Side-chain changes in a minibinder against a Bacteroidota XRE family transcriptional regulator

The binder covers a largely helical surface of the target, an XRE family transcriptional regulator from Bacteroidota. This surface joins the target's N-terminal helix to its C-terminal region and consists of nonpolar side chains bordered by charged ones.

Target sequence: MNEIQSSEFEALKEKIGAELKSLRIKSGYKSYEVFAWDNKISRIQYWKMEKGTNCTLKSLVRIPDIHGVRIDDFLISYSELDKTAL

Starting binder, 91 residues: SPEEIAEEMALAIKITLRVARKLLKRHPNPSIEVKKKMIKYAALVMLLLMEIVGVEDEELKRELERIVNTNDEEEIDRYFEELLRAIKASQ

This is the structural model for those sequences.
């Protein structure tokens, strides 16, 4: 039970981190450090978020908002329901 | 602080319910399989946000984990109805 939940939970965290990176690259930032600097985000904190590890709730809301994406729209894109609709 | 944690948990619940509401709008008369996926994803989002907030509520964590893993149709229907009530209460 815990192994199954842990695997899916970790996969969700990794997908969130990968999408943050994708949004950064689409916005024209090749470097996460430059992105973090320009947006007044801790470079260490932002790097961790892209790797799917610890962040604050305010950061999780704020960073998608920088890209014009509401947090609930950001999170819904990783539901299995969208995948099964394909 | 306890006050800050309570505020962040309220925000986490609000975010989770917004996600669930959007899934429900996309699937307005869900089959049991779609209900299962909805409650599972809402529970996963809530577990994620609880970890971020740093809440150590083992009873809630166990309940959310049960929702993620259930294949019992009666449980799925009960959790889905609870989710619907929570969405309506948040509006």
């Amino acid at each position: 039970m815990n192994e199954i939940q842990s695997s899916e939970f970790e996969a969700l965290k990794e997908k969130i981190g990968a999408e943050l990176k994708s949004l950064r690259i689409k916005s024209g930032y090749k470097s996460y450090e430059v992105f973090a600097w320009d947006n007044k985000i801790s470079r260490i904190q932002y790097w961790k978020m892209e790797k799917g590890t610890n962040c604050t709730l305010k950061s999780l809301v704020r960073i998608p908002d920088i890209h014009g994406v509401r947090i609930d729209d950001f999170l819904i894109s990783y539901s299995e329901l969208d995948k099964t609709a394909l | 602080s306890p006050e800050e944690i309570a505020e962040e948990m309220a925000l986490a619940i609000k975010i989770t319910l917004r996600v669930a509401r959007k899934l429900l709008k996309r699937h307005p008369n869900p089959s049991i399989e779609v209900k299962k996926k909805m409650i599972k994803y809402a529970a996963l989002v809530m577990l994620l946000l609880m970890e971020i907030v740093g809440v150590e509520d083992e009873e809630l964590k166990r309940e959310l984990e049960r929702i993620v893993n259930t294949n019992d149709e009666e449980e799925i229907d009960r959790y889905f109805e609870e989710l619907l009530r929570a969405i309506k209460a948040s509006q």

All structures and effects reported here are computed, not measured. Each variant is built on the current lead, initially the starting binder, and compared with it. Changes arrive together, so their individual contributions can only be inferred.

Variant 1. I15G+L49V+E51Q, set against the current lead, is predicted to be a much weaker binder, and no reliable complex emerges. In the lead, binder Ile15 rests on target Ile71, Leu49 grazes target Leu57 and Leu60, and Glu51 forms a salt bridge with target Lys13. Glycine removes a packing side chain and can destabilize a helix, while glutamine removes the charge.

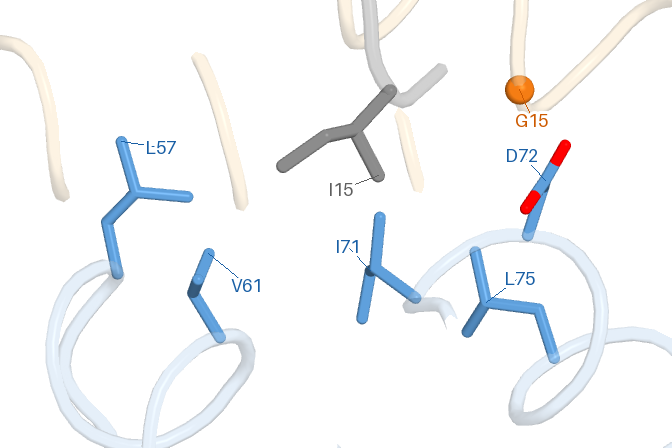
Position of I15G near target Leu57, Val61, Ile71, Asp72 and Leu75, with the old side chain gray, the new one orange and target residues blue. These views use one predicted model apiece and draw its polar contacts as dashes; the text goes by what most predictions agree on, which may be fewer bonds.

Variant 2. For V19W+V45A+L47I, predicted binding strongly favors the current lead, and the variant's placement is uncertain. Binder Val19, in the first helix, normally sits against target Asp72, Leu75 and Ile76, where tryptophan may be too large. The other changes alter residues that graze target Leu75 and rest on target Gln5.

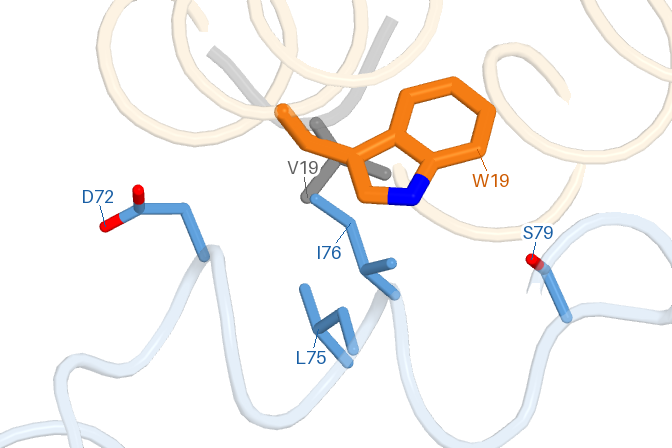
V19W beside target Asp72, Leu75, Ile76 and Ser79.

Variant 3. Y41H+E65M+Y79F leaves predicted binding about the same. In the binder's second helix, His41 keeps the tyrosine's hydrogen bond to the backbone of target Leu75 and its packing on Tyr78 and Ser79, but no longer reaches Leu12. The smaller ring appears sufficient. Binder Met65 still meets target Gln5, and position 79 makes no stable contact.

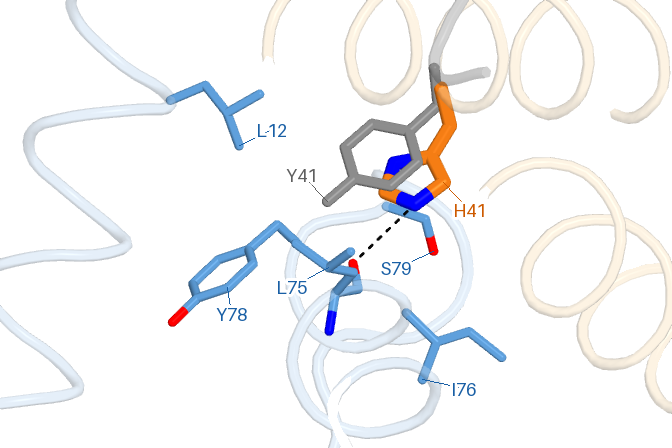
Y41H with target Leu12, Leu75, Ile76, Tyr78 and Ser79.

Variant 4. If V53T+E65R+N69K is made, the binder is expected to bind about equally well. Binder Thr53 settles against target Leu57, which valine only brushed, while binder Glu8 leaves it. Arg65 and Lys69 give up the binder's contacts with target Ile4 and Gln5, suggesting that these contribute little.

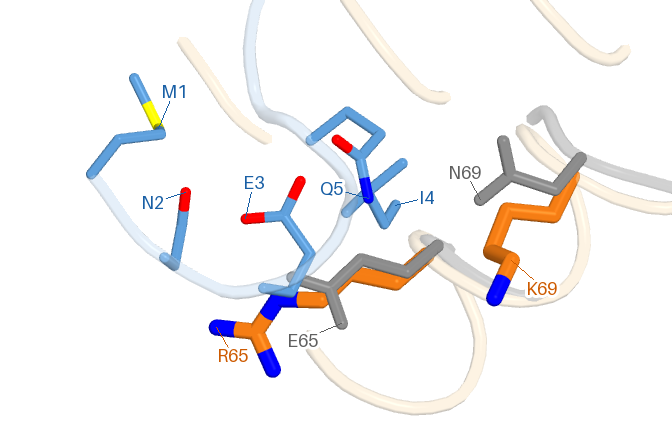
E65R and N69K near target residues Met1 through Gln5.

Variant 5. A6E+I52H+D77E yields a binder predicted to be about as tight as the current lead. Binder His52 retains packing on target Cys55, Thr56 and Leu57, reaches Leu60, and forms a backbone-to-backbone hydrogen bond with Leu57. The site evidently has room for a ring, although the added contacts bring no clear gain. Neither new glutamate engages the target steadily.

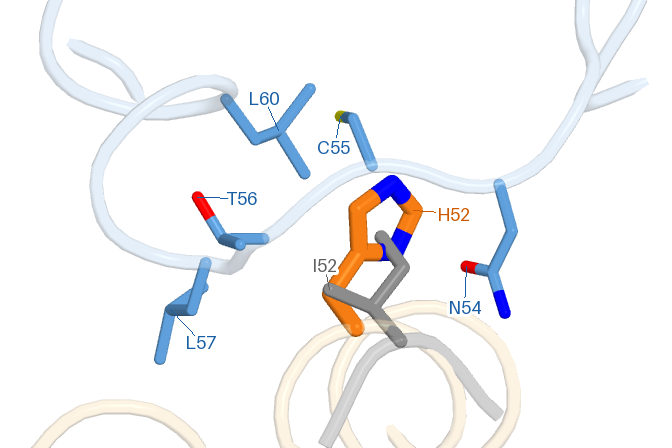
I52H with target Asn54, Cys55, Thr56, Leu57 and Leu60.

Variant 6. With E8S+K40E+N69D in place, the binder is predicted to underperform the current lead. Binder Ser8 scarcely reaches target Leu57, where glutamate packed. The charge reversal at binder position 40 removes a salt bridge with target Glu8 and may introduce repulsion. A new hydrogen bond from binder Asp69 to target Gln5 apparently fails to compensate.

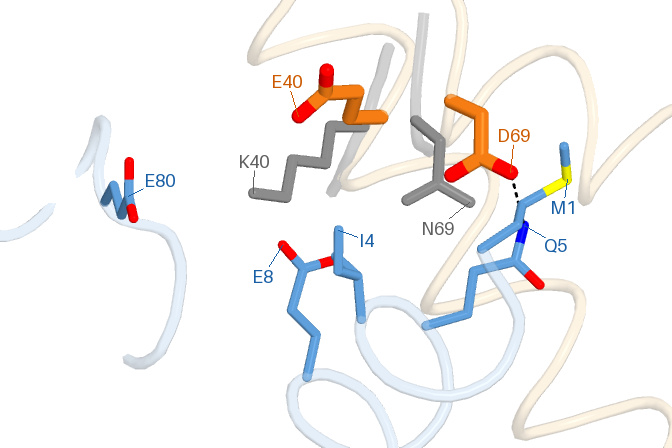
N69D and K40E near target Met1, Ile4, Gln5, Glu8 and Glu80.

Variant 7. The L44Y+L48D+E51Y variant is a weaker binder than the current lead in the model. Binder Leu48 lay across target Phe9, Leu12 and Lys13, whereas aspartate meets only Phe9 and places a charge on a nonpolar patch. Binder Tyr51 loses the salt bridge to target Lys13, and Tyr44 only grazes target Glu8. These losses plausibly outweigh a new salt bridge from binder Glu7 to target Lys58.

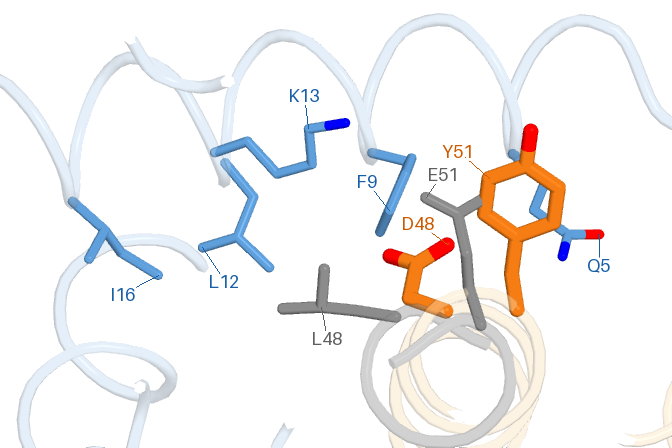
L48D and E51Y facing target Gln5, Phe9, Leu12, Lys13 and Ile16.

Variant 8. V19Y+Y41L+V45L gives the advantage in predicted binding to the current lead. Binder Leu41 touches target Leu81 but abandons the tyrosine's contacts, including the hydrogen bond to target Leu75, which a leucine side chain cannot make. Binder Tyr19 loses target Asp72, again suggesting a poor fit for a large ring there, while Leu45 packs more fully on target Leu75.

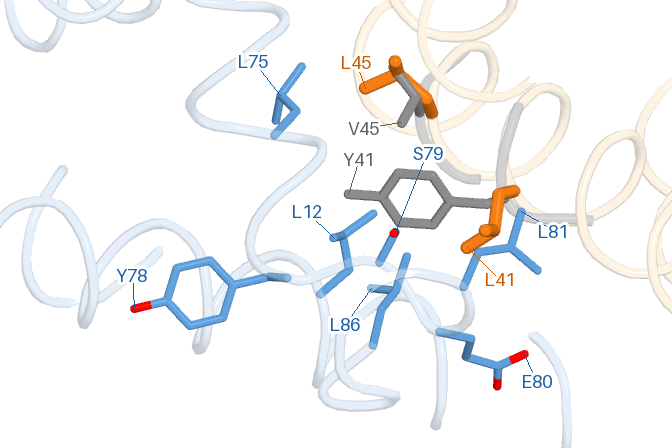
Y41L and V45L with target Leu12, Leu75, Tyr78, Ser79, Glu80, Leu81 and Leu86.

Variant 9. H27N+Y41W+I52F makes little difference to computed binding. Binder Trp41 packs on target Leu12, Tyr78 and Ser79 without the hydrogen bond to Leu75, so ring packing may matter more than that bond. Binder Phe52 extends to target Leu60, while Asn27, in a binder loop, largely withdraws from target Leu81.

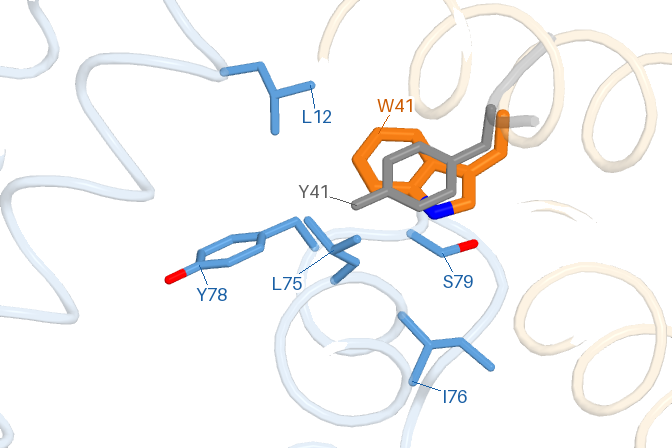
Y41W with target Leu12, Leu75, Ile76, Tyr78 and Ser79.

Variant 10. If L11R+Y41H+I52V is made, the binder is predicted to bind better, and this variant becomes the current lead. Binder Arg11 packs on target Leu57 as leucine did, presumably through its aliphatic stem. His41 behaves as in variant 3, and Val52 keeps the isoleucine's partners. Binder Leu48 trades target Leu12 for Ile16, while binder Leu44 and Lys37 gain target Phe9 and Glu80, respectively. Similar gains appeared in tied variants, so the contacts do not fully explain the improvement.

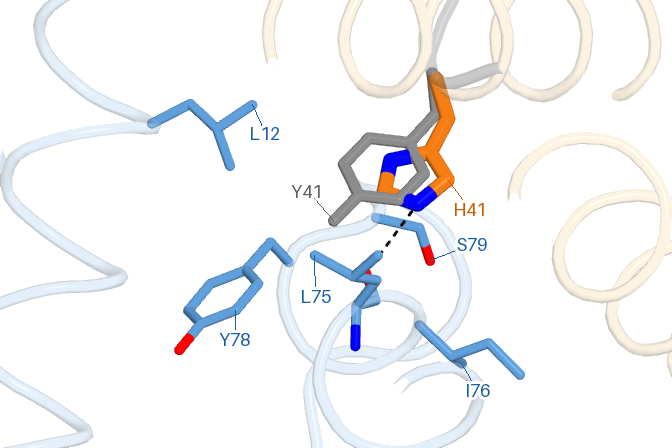
Y41H beside target Leu12, Leu75, Ile76, Tyr78 and Ser79.

Variant 11. R18Y+L48W+R66Y produces a far looser binder than the current lead, according to the prediction. Binder Trp48 adds target Phe9, Leu60 and Leu75 to the leucine's partners, Lys13 and Ile16, but its bulk may strain the fit, and binder Val53 loses target Leu57. Tyr18 stays on target Asp72 without the salt bridge arginine makes in the current lead. Binder position 66 has no lasting contact.

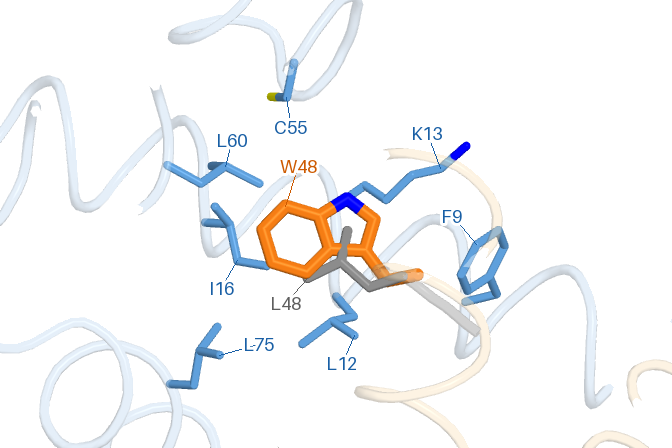
L48W among target Phe9, Leu12, Lys13, Ile16, Cys55, Leu60 and Leu75.

Variant 12. With V53W+E65M+V68Q in place, the binder falls far below the current lead in predicted binding. Binder Trp53 loses the valine's packing on target Leu57. Met65 loses target Met1 and, like Gln68, only brushes target Gln5. Because Met65 and the small Thr53 each appeared in tied variants, tryptophan's size is a plausible cause, though Gln68 may contribute.

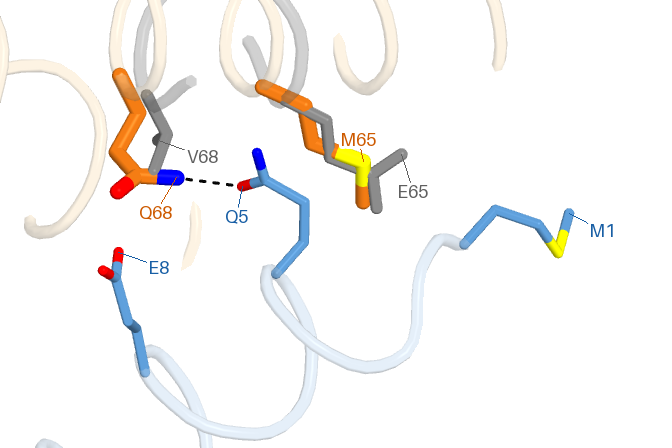
E65M and V68Q near target Met1, Gln5 and Glu8.

Variant 13. R11M+K37G+E51A, compared with the current lead, is modelled as a weaker binder. Binder Met11 preserves the contact with target Leu57, but Gly37 gives up most of the lysine's packing on target Glu80 and Leu81 and may loosen the second helix. Binder Ala51 still meets target Phe9 but cannot pair with Lys13.

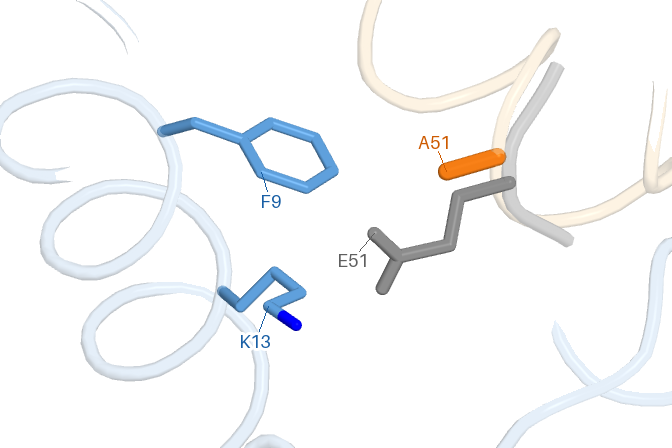
E51A opposite target Phe9 and Lys13.

Variant 14. For K22L+K40R+L49S, the current lead has a large predicted advantage, and the variant finds no dependable binding position. In the lead, binder Lys22 forms salt bridges with target Asp72 and Asp73, which leucine cannot replace. Arg40 preserves the charge facing target Glu8 and Glu80. Binder Leu49 barely meets the target, so serine there might instead disturb the binder's own packing.

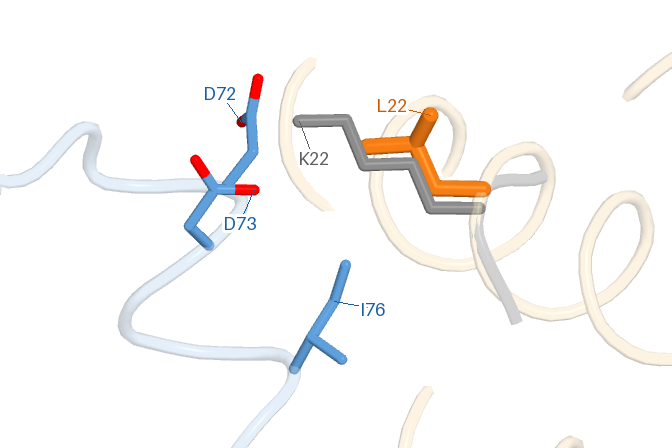
Position of K22L near target Asp72, Asp73 and Ile76.

Variant 15. L49I+E51L+V52N makes predicted binding much weaker. Binder Ile49 packs on target Leu57, and Leu51 meets target Ile4 and Phe9 at the expense of the Lys13 salt bridge. Binder Asn52 hydrogen-bonds to the backbone of target Cys55 but leaves Leu57, and binder Leu48 shifts from target Ile16 to Leu60. A small amide may cover this nonpolar site poorly.

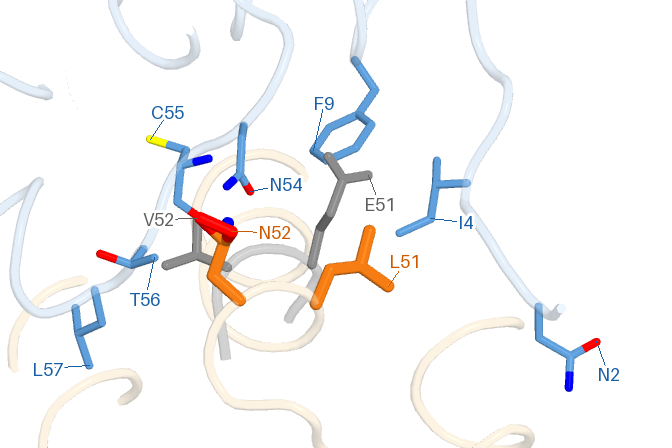
V52N and E51L with target Asn2, Ile4, Phe9 and Asn54 through Leu57.

Variant 16. If L47Q+E51I+E65L is made, the binder is expected to bind worse than the current lead. Binder Gln47 and Ile51 both remain on target Phe9, and Leu65 trades target Met1 for Asn2 while keeping Gln5. The salt bridge to target Lys13 disappears, as in the other modelled complexes lacking binder Glu51, making its loss a likely contributor.

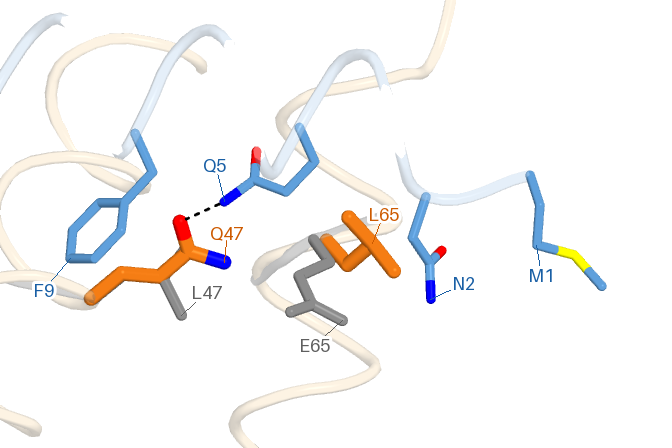
E65L and L47Q near target Met1, Asn2, Gln5 and Phe9.

Variant 17. E8H+R18Y+M38L results in a binder predicted to be looser than the current lead. Binder His8 only skims target Leu57, and Val53 loses it, so reduced coverage of that leucine may contribute. Binder Tyr18 again touches target Asp72 without a salt bridge, while Leu38 retains the methionine's packing on target Leu81.

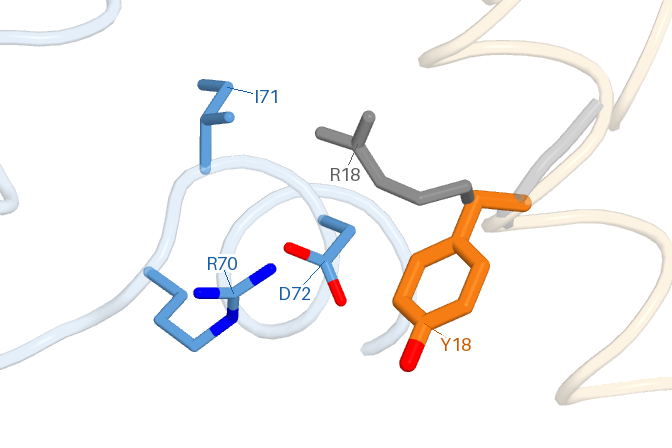
R18Y beside target Arg70, Ile71 and Asp72.

Variant 18. With R18N+V34F+M38I in place, the binder is predicted to outperform the current lead and replaces it. Binder Asn18 packs on target Asp72 without the salt bridge, so that bridge appears dispensable, and the change removes a positive charge near target Arg70. Binder Phe34 moves from target Leu81 to Ala85, Ile38 stays on Leu81, and His27 gains target Leu86. Wider nonpolar coverage of the target's C-terminal end may account for the gain.

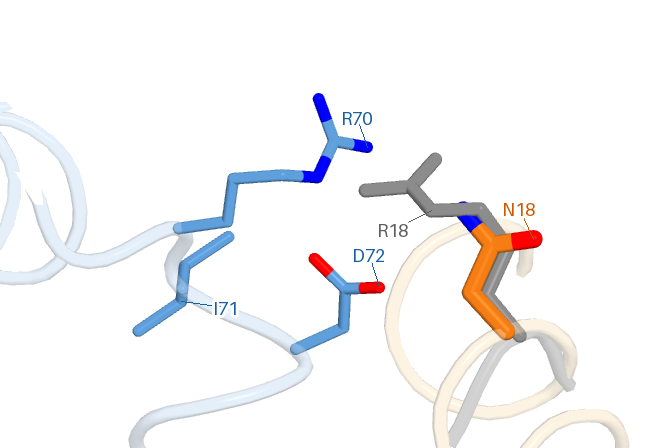
R18N beside target Arg70, Ile71 and Asp72.

Variant 18 is the best design overall, carrying L11R+R18N+V34F+M38I+Y41H+I52V. It is predicted to bind far better than the starting binder, and its interface is modelled with confidence.

Final binder: SPEEIAEEMARAIKITLNVARKLLKRHPNPSIEFKKKIIKHAALVMLLLMEVVGVEDEELKRELERIVNTNDEEEIDRYFEELLRAIKASQ

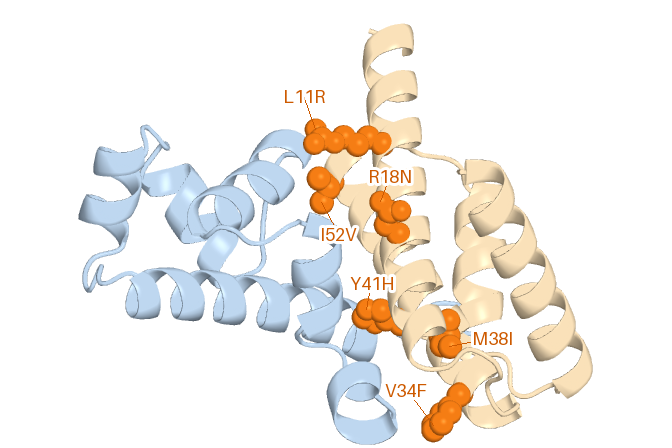
The final complex, with the target pale blue, the binder pale orange and side chains that differ from the start as orange spheres.

The predictions favor moderately sized nonpolar side chains at the center of the interface: binder Ile15 on target Ile71, Val19 on Ile76, Leu48 on Phe9, Leu12 and Ile16, and Val52 and Val53 on Leu57. Binder Leu49 is also worth keeping, since every variant replacing it fares much worse. Position 41 suits an aromatic ring against target Ser79, with histidine or tyrosine also hydrogen-bonding to the Leu75 backbone. The best design covers target Leu81, Ala85 and Leu86 with binder Ile38, Phe34 and His27, respectively, and places Arg11 on target Leu57 and Val61.

Around this center, the predictions favor complementary charges: binder Glu51 for target Lys13, Lys22 for Asp72 and Asp73, and Lys40 for Glu8. Position 18 accepts a small neutral amide. They disfavor large rings at binder positions 19, 48 and 53, acids at 40 and 48, glycine at 15 and 37, and any loss of the charge at 51, although each of these is inferred from combined changes.